The target was elongation factor 1-beta from a Thermoproteota archaeon, with this sequence: MIGMARVLSLYRILVPPEVDLDAVKGAIPSALSEIGVQILEIEEAPLAFGVTAIRILLSAPEEEGVTDRIGEALSSIEGVSSVELERESRQG

The starting binder was a nanobody (VHH) of 113 residues: DVQLVESGGGLVQPGGSLRLSCAASESIFNLGPMAWYRQGPGEQRELVAVIASGGKTDYADSVKGRFTISRDNAKNMVYLLMSNLRPEDTAVYYCNRFEEEPWGQGTQVTVSS

Folding the sequences together gives this model.
Amino acid sequence: MIGMARVLSLYRILVPPEVDLDAVKGAIPSALSEIGVQILEIEEAPLAFGVTAIRILLSAPEEEGVTDRIGEALSSIEGVSSVELERESRQG
Amino acid sequence: DVQLVESGGGLVQPGGSLRLSCAASESIFNLGPMAWYRQGPGEQRELVAVIASGGKTDYADSVKGRFTISRDNAKNMVYLLMSNLRPEDTAVYYCNRFEEEPWGQGTQVTVSS
Repeated sequence: MIGMARVLSLYRILVPPEVDLDAVKGAIPSALSEIGVQILEIEEAPLAFGVTAIRILLSAPEEEGVTDRIGEALSSIEGVSSVELERESRQG
Repeated sequence: DVQLVESGGGLVQPGGSLRLSCAASESIFNLGPMAWYRQGPGEQRELVAVIASGGKTDYADSVKGRFTISRDNAKNMVYLLMSNLRPEDTAVYYCNRFEEEPWGQGTQVTVSS
């Protein structure tokens, strides 16, 4: 009866120019594998001075602290220089 | 400043269908994910559907199988096709860049016999 609530979140991670971007992108699914996320989008865009932004749209079960856990997992990926939760929305 | 204008709402009988439209003042290709939300009387605004820039979608459980979100980048349009409507779908529907201010006026959908 009551549907399972989900949190949709949009993250932005930064990857410096000396870092293998494909390796970072390839690590995202495995870094998030234990959180039960559905990855809706991984999209890269060059920023400046060779830095690349990767925007990641995720759907995850609504649990206390889930967006913090996602952010921590993304921060743990070798080569990621920063992680920002840009926006989030609860999907009821 | 991107402006999003919702339209297509109206009064419909239970079991009916409507297609909502969202016109953007700029190319939606550059806007990232787009979403439809709704807000019923006395309720919080809730996310109904999201469509990623690459086309993948996700839906609230309450509308899965009945609603379809789509985007037309060439026309700068986002759509919500609503089928098999129920009285509990009655709400003001908003198109948005995934929780980004400002919100538009929305379009009213009323499902009533």

The site lay across the target's beta strands. It combined a hydrophobic patch (Leu8, Leu10, Leu40 and Leu57), an acidic pair (Glu41 and Glu43) and a polar stretch running from Arg87 to the end of the chain. Residues are numbered sequentially along each chain, without an antibody numbering scheme.

In the starting binder, Phe98 of CDR3 lay against target Leu8, Leu10, Leu57, Arg87, Glu88 and Ser89. Binder Pro33, Leu47, Val50, Lys56 and Asp58 also touched the leucine patch, while binder Ser53 hydrogen-bonded to the acidic pair. Each variant was made from and compared with the best design so far, called the reference. All structures and effects on binding were computed, not measured.

The first variant changed binder Phe98 to Tyr, and predicted affinity was greatly diminished versus the reference. Besides its packing, the phenylalanine had made a backbone hydrogen bond to target Arg87. With tyrosine, no reliable complex emerged. The two side chains differ only by a hydroxyl, so the surroundings may have offered that group neither room nor a partner.

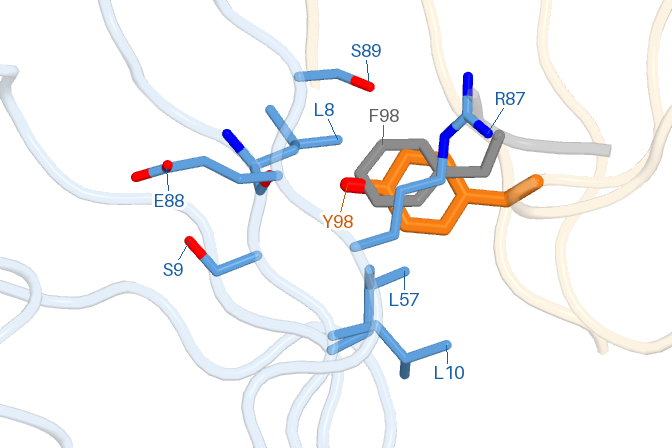
Binder Phe98 to Tyr near target Leu8, Leu10, Leu57 and Arg87, with the old side chain in gray, the new one in orange and target residues in blue. Throughout, dashed lines are the polar contacts of just the one model drawn; the description keeps to bonds found in a majority of the models.

Next to be evaluated were Ala52 to Leu, Lys56 to Arg, Tyr59 to His and Glu99 to Asp, and the result was a far looser predicted binder. In the reference, Ala52 had rested on target Glu41 and Lys56 on target Leu40, while Tyr59 grazed target Gln91 and Glu99 hydrogen-bonded to target Ser89. The variant could not be placed with confidence, and no single substitution could be blamed.

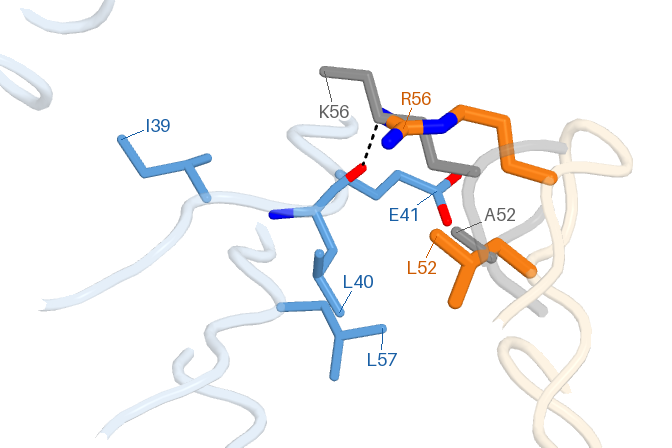
Binder Ala52 to Leu and Lys56 to Arg beside target Ile39, Leu40, Glu41 and Leu57.

Introducing Pro33 to Tyr, Lys56 to Met, Phe98 to Ile and Glu100 to Gln gave a steep decline in modelled binding. Binder Pro33 and Phe98 had both covered target Leu57, Lys56 had touched target Leu40, and Glu100 had formed a salt bridge with target Arg87. No dependable binding mode remained. Reshaping the hydrophobic contact while removing a charge pair was plausibly too much at once.

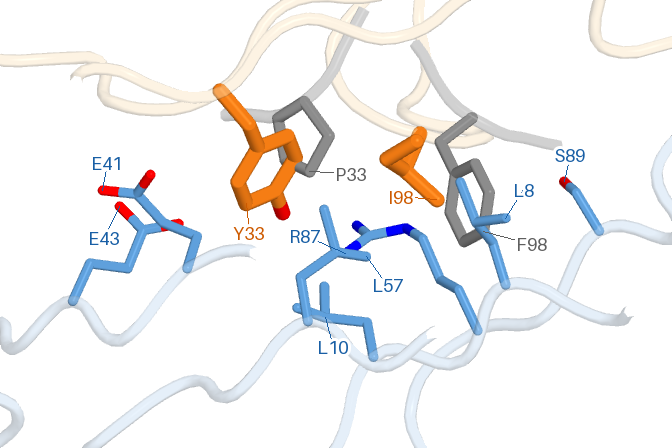
Binder Phe98 to Ile and Pro33 to Tyr with target Leu8, Leu10, Glu41, Leu57 and Arg87.

With Ala52 to Thr alone, predicted affinity was about that of the reference. The threonine kept this CDR2 position against target Glu41 and also reached target Leu40. Binder Leu47 and Gly54 gained backbone hydrogen bonds to target Gly92 and Glu41 respectively, while binder Asp58 lost its hydrogen bond to target Ser59. The added contacts brought no clear advantage, and the starting design remained the reference.

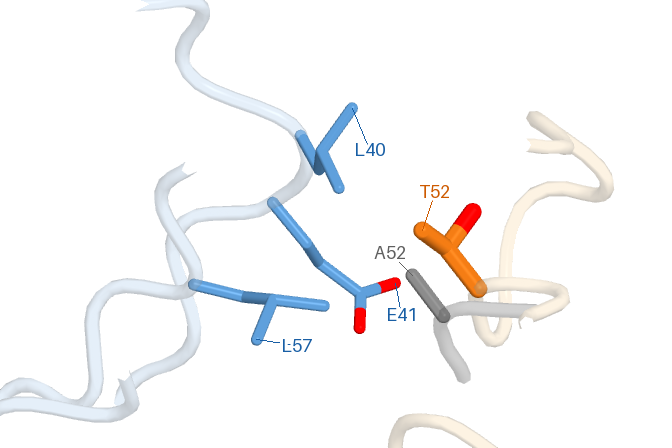
Binder Ala52 to Thr next to target Leu40, Glu41 and Leu57.

Phe29 to Ala, Gly32 to Thr, Ala52 to Thr and Ser53 to Arg were evaluated together, and the resulting nanobody was predicted to bind far more tightly. Binder Arg53 kept the backbone hydrogen bond to target Glu41 and replaced the serine's side-chain hydrogen bonds with a salt bridge to target Glu43. In CDR1, Thr32 touched and hydrogen-bonded to target Glu41, where glycine had made no lasting contact. Binder Thr52 again reached target Leu40, and position 29 had no steady contact before or after.

Elsewhere, binder Leu47 gained a backbone hydrogen bond with target Arg90, and Asp58 again lost its bond to target Ser59. A better match to the acidic pair seemed the likeliest explanation, though no one substitution could take the credit. All four were carried forward in the new reference.

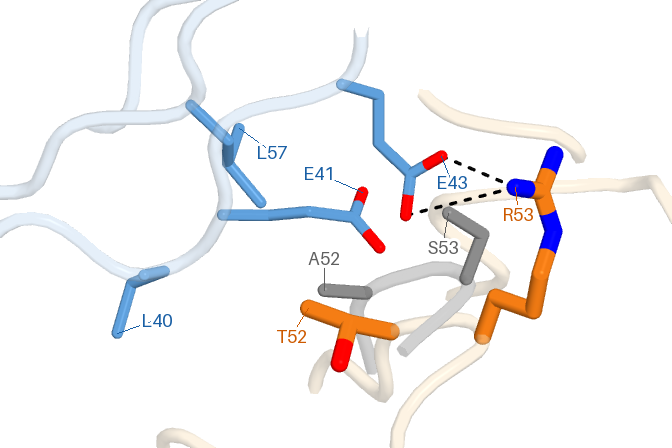
Binder Ser53 to Arg and Ala52 to Thr facing target Leu40, Glu41, Glu43 and Leu57.

Introducing Lys56 to Val produced no real shift in computed binding. The lysine had leaned on target Leu40 and hydrogen-bonded to the backbone of target Ile39. Valine kept only the packing, which suggested that the hydrogen bond and the charge contributed little here. The reference kept its lysine.

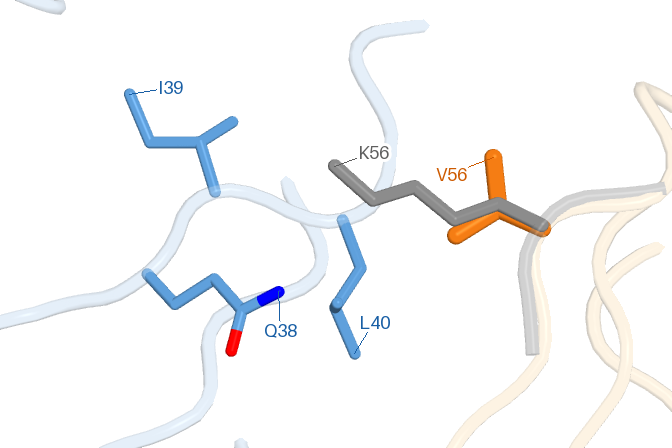
Binder Lys56 to Val alongside target Gln38, Ile39 and Leu40.

For Thr52 to Leu, predicted affinity fell far below that of the reference. Leucine still touched target Leu40 and Glu41, but its neighbours suffered: binder Arg53 lost its backbone hydrogen bond to target Glu41, and binder Lys56 and Asp58 came off target Leu40. A new hydrogen bond from binder Tyr37 to target Ser89 did not compensate. The larger side chain probably propped CDR2 away from the strand, showing how a residue can keep its own contacts while spoiling others.

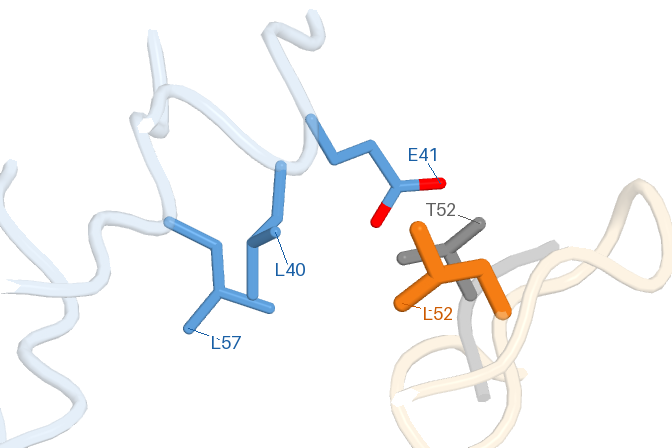
Binder Thr52 to Leu with target Leu40, Glu41 and Leu57.

The next variant combined Thr32 to Leu, Arg53 to Tyr, Gly54 to Ser and Phe98 to Leu, and was modelled as a much looser binder. It removed the hydroxyl and the positive charge that had faced target Glu41 and Glu43, along with the aromatic ring on the leucine patch. Binder Gly54 had only brushed target Glu41. No trustworthy complex was obtained, and damage to either the polar or the hydrophobic contacts could have been responsible.

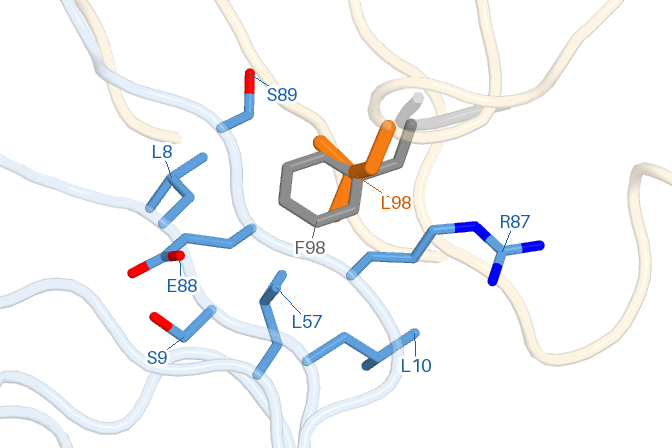
Binder Phe98 to Leu among target Leu8, Leu10, Leu57, Arg87 and Ser89.

Introducing Val50 to Lys brought a large decline in predicted binding. The valine had sat against target Leu8, and with lysine the nanobody found no convincing position. Burying a long, charged side chain against leucine means stripping away its water without supplying a counter-charge, which likely explained the loss.

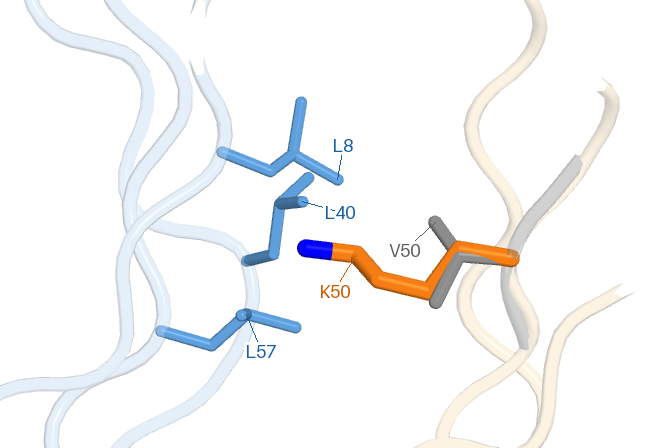
Binder Val50 to Lys, laid onto the reference pose, near target Leu8, Leu40 and Leu57.

With Arg53 to Gln, computed affinity was diminished versus the reference. Glutamine preserved the backbone hydrogen bond to target Glu41 but, being neutral, could not form the salt bridge with target Glu43. The backbone bond between binder Leu47 and target Arg90 also disappeared. This single substitution supported the idea that a positive charge beside the acidic pair was useful, and the arginine stayed.

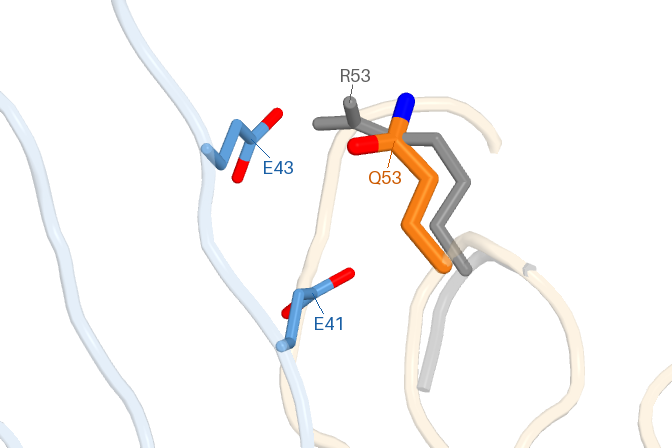
Binder Arg53 to Gln opposite target Glu41 and Glu43.

Glu99 to Gly was evaluated next, and the result was a tighter predicted binder than the reference. The glutamate had lain against target Arg87 and Ser89 and hydrogen-bonded to the serine, whereas glycine only skimmed the arginine. However, binder framework residue Tyr37 now touched and hydrogen-bonded to target Ser89, and binder Thr32 reached target Glu43. Removing the side chain may have let CDR3 relax and the nanobody settle more closely. This variant became the reference.

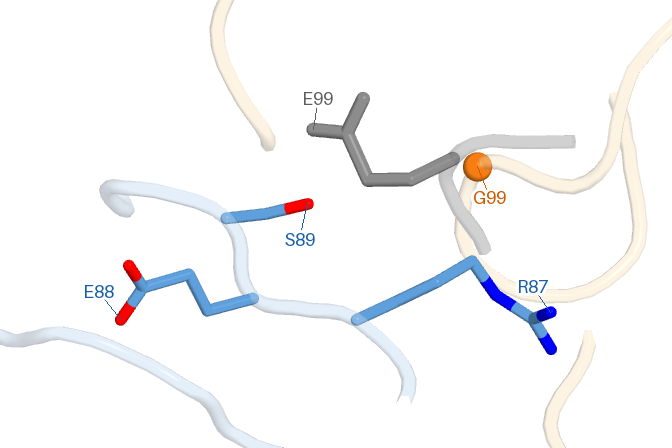
Binder Glu99 to Gly beside target Arg87, Glu88 and Ser89.

Introducing Phe98 to Asn gave a sharp drop in expected binding. The ring had spanned target Leu8, Ser9, Leu10, Leu57 and the stretch from Arg87 to Ser89, and without it no reliable arrangement was found. A small polar amide was presumably a poor replacement for that broad hydrophobic surface.

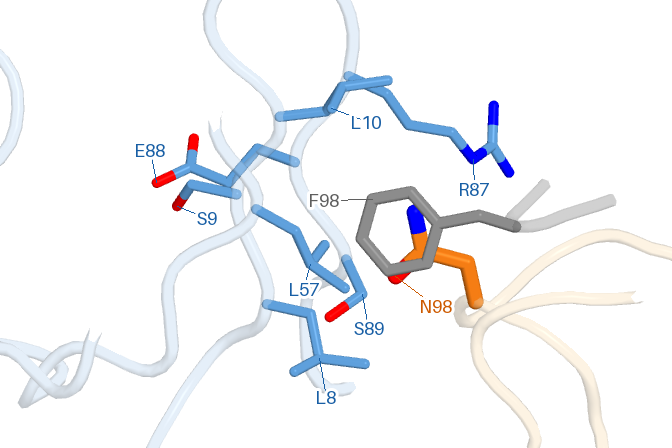
Binder Phe98 to Asn with target Leu8, Ser9, Leu10, Leu57 and Arg87 through Ser89.

When Lys56 to Val was tried on the reference that now carried Gly99, predicted affinity was essentially retained. Lysine and valine each simply rested on target Leu40, so the hydrocarbon part of either seemed sufficient. The substitution was not carried forward.

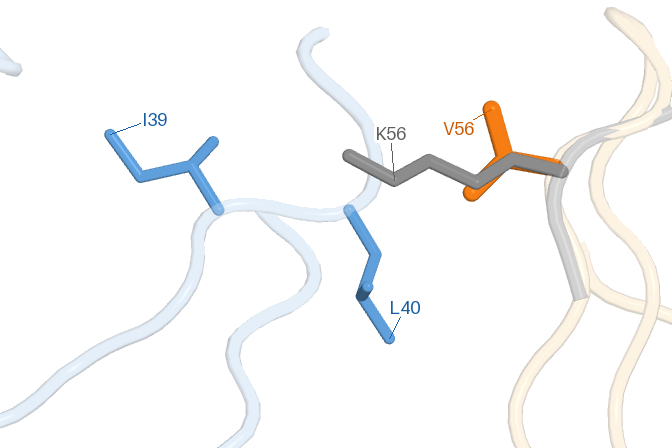
Binder Lys56 to Val next to target Ile39 and Leu40.

Arg53 to Tyr, Asp58 to His, Arg97 to Asn and Phe98 to Met came as a set, and made a far looser binder in the prediction. Binder Arg97 had sat near the like charges of target Arg55 and Arg87, so a neutral residue might have eased repulsion. But the variant also gave up the salt bridge to target Glu43, the phenylalanine ring, and an aspartate that touched target Leu40 and hydrogen-bonded to target Gln91. Its placement was uncertain, and any benefit at binder position 97 was hidden.

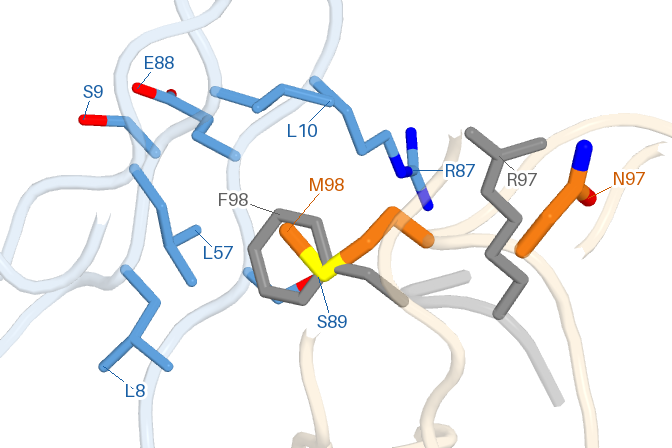
Binder Phe98 to Met and Arg97 to Asn near target Leu8, Leu10, Leu57 and Arg87.

Introducing Thr52 to Tyr, Asp58 to Ile, Arg97 to Trp and Glu100 to Gln led to a large decline in modelled binding. Binder Thr52 had contacted target Glu41, and Asp58 target Leu40 and Gln91, while binder Arg97 and Glu100 had been near target Arg87. No credible complex resulted. Crowding at position 52 would fit the earlier leucine result, but the other substitutions could also have contributed.

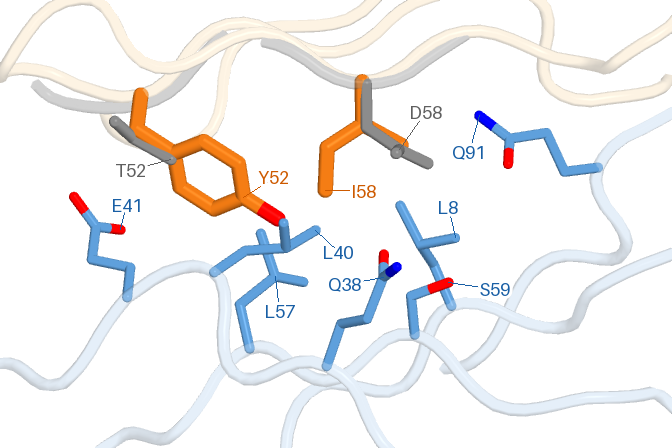
Binder Asp58 to Ile and Thr52 to Tyr, laid onto the reference pose, with target Leu40, Glu41, Ser59 and Gln91.

For Asp58 to Thr, predicted affinity improved over the reference. Like aspartate, threonine lay against target Leu40 and hydrogen-bonded to target Gln91. Around it, binder Thr52 regained contact with target Leu40 and binder Asp61 formed a backbone hydrogen bond with target Gly92. Meanwhile binder Leu47 lost its backbone bonds to target Arg90 and Gly92, and binder Ala60 left target Gln91. This exchange did not clearly explain the gain, though a neutral side chain with a methyl group may have suited the leucine better than a carboxylate. The variant became the reference.

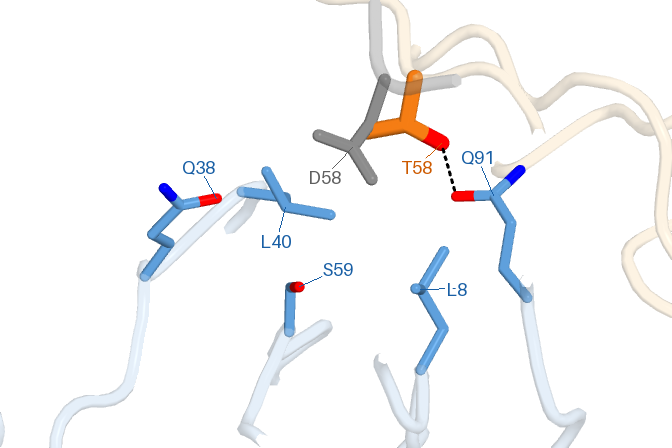
Binder Asp58 to Thr among target Leu8, Gln38, Leu40, Ser59 and Gln91.

Thr52 to Lys was then evaluated, and the resulting nanobody was computed to bind much more loosely. Threonine had fitted against target Leu40 and Glu41, whereas the lysine variant had no well-defined position. Although a positive charge might seem attractive beside a glutamate, the space was probably too small for lysine, as it had seemed for leucine.

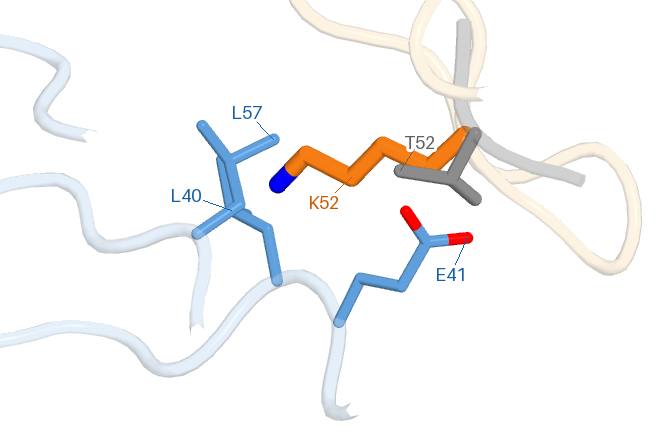
Binder Thr52 to Lys, laid onto the reference pose, beside target Leu40, Glu41 and Leu57.

Introducing Val50 to Ile, Tyr59 to Gly, Phe98 to Tyr and Gly99 to Ala produced a steep fall in predicted binding. Binder Val50 and Phe98 had shared target Leu8, while Tyr59 lightly touched target Gln91 and Gly92, and Gly99 grazed target Arg87. The complex could not be modelled reliably. Tyrosine at position 98 had been damaging alone and was the main suspect, leaving the other effects unresolved.

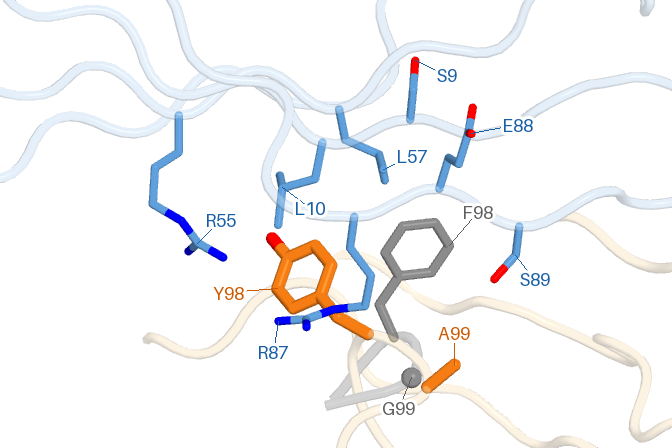
Binder Phe98 to Tyr and Gly99 to Ala, laid onto the reference pose, near target Leu10, Arg55, Leu57 and Arg87.

With Lys56 to Arg, expected affinity stayed about level with the reference. Arginine lay on target Leu40 just as lysine had, consistent with a tolerant position that needed only modest nonpolar contact. The reference was unchanged.

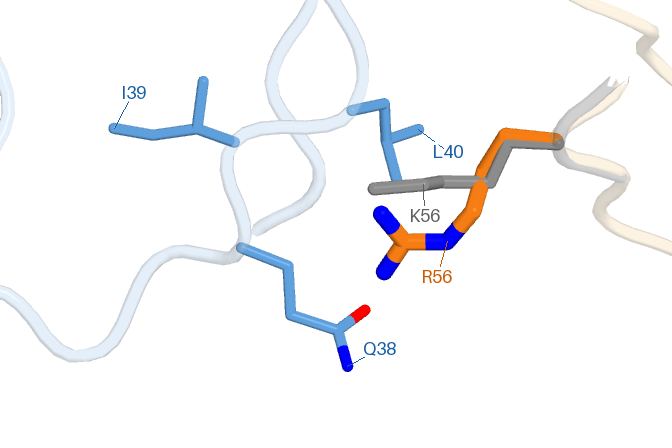
Binder Lys56 to Arg alongside target Gln38, Ile39 and Leu40.

The best design overall carried Phe29 to Ala, Gly32 to Thr, Ala52 to Thr, Ser53 to Arg, Asp58 to Thr and Glu99 to Gly. It had a confidently modelled interface and was predicted to bind far better than the starting nanobody.

Its sequence was: DVQLVESGGGLVQPGGSLRLSCAASESIANLTPMAWYRQGPGEQRELVAVITRGGKTTYADSVKGRFTISRDNAKNMVYLLMSNLRPEDTAVYYCNRFGEEPWGQGTQVTVSS

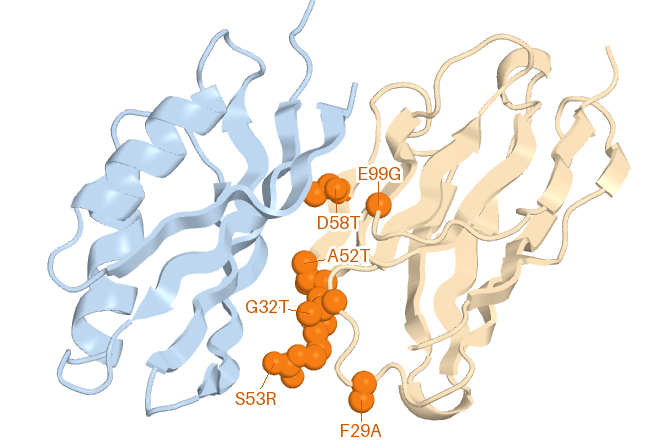
The whole final complex, with the target in pale blue, the binder in pale orange and the side chains that differ from the start as orange spheres.

Against this target, the predictions favored a binder that covered the leucine patch with Phe98, supported by Val50 and Pro33. They favored meeting the acidic pair with a positive Arg53, accompanied by a hydrogen-bonding Thr32 whose own contribution was never isolated. Beside target Leu40, they preferred a small residue such as threonine or alanine at binder position 52, and threonine over aspartate at 58, while position 56 accepted lysine, valine or arginine. Along the target's last strand, they preferred glycine to glutamate at binder position 99, with binder Tyr37 bonding to target Ser89. The changes to avoid in the binder were polar replacements for Phe98, even tyrosine, a lysine at position 50, long or bulky side chains at 52, and loss of the positive charge at 53.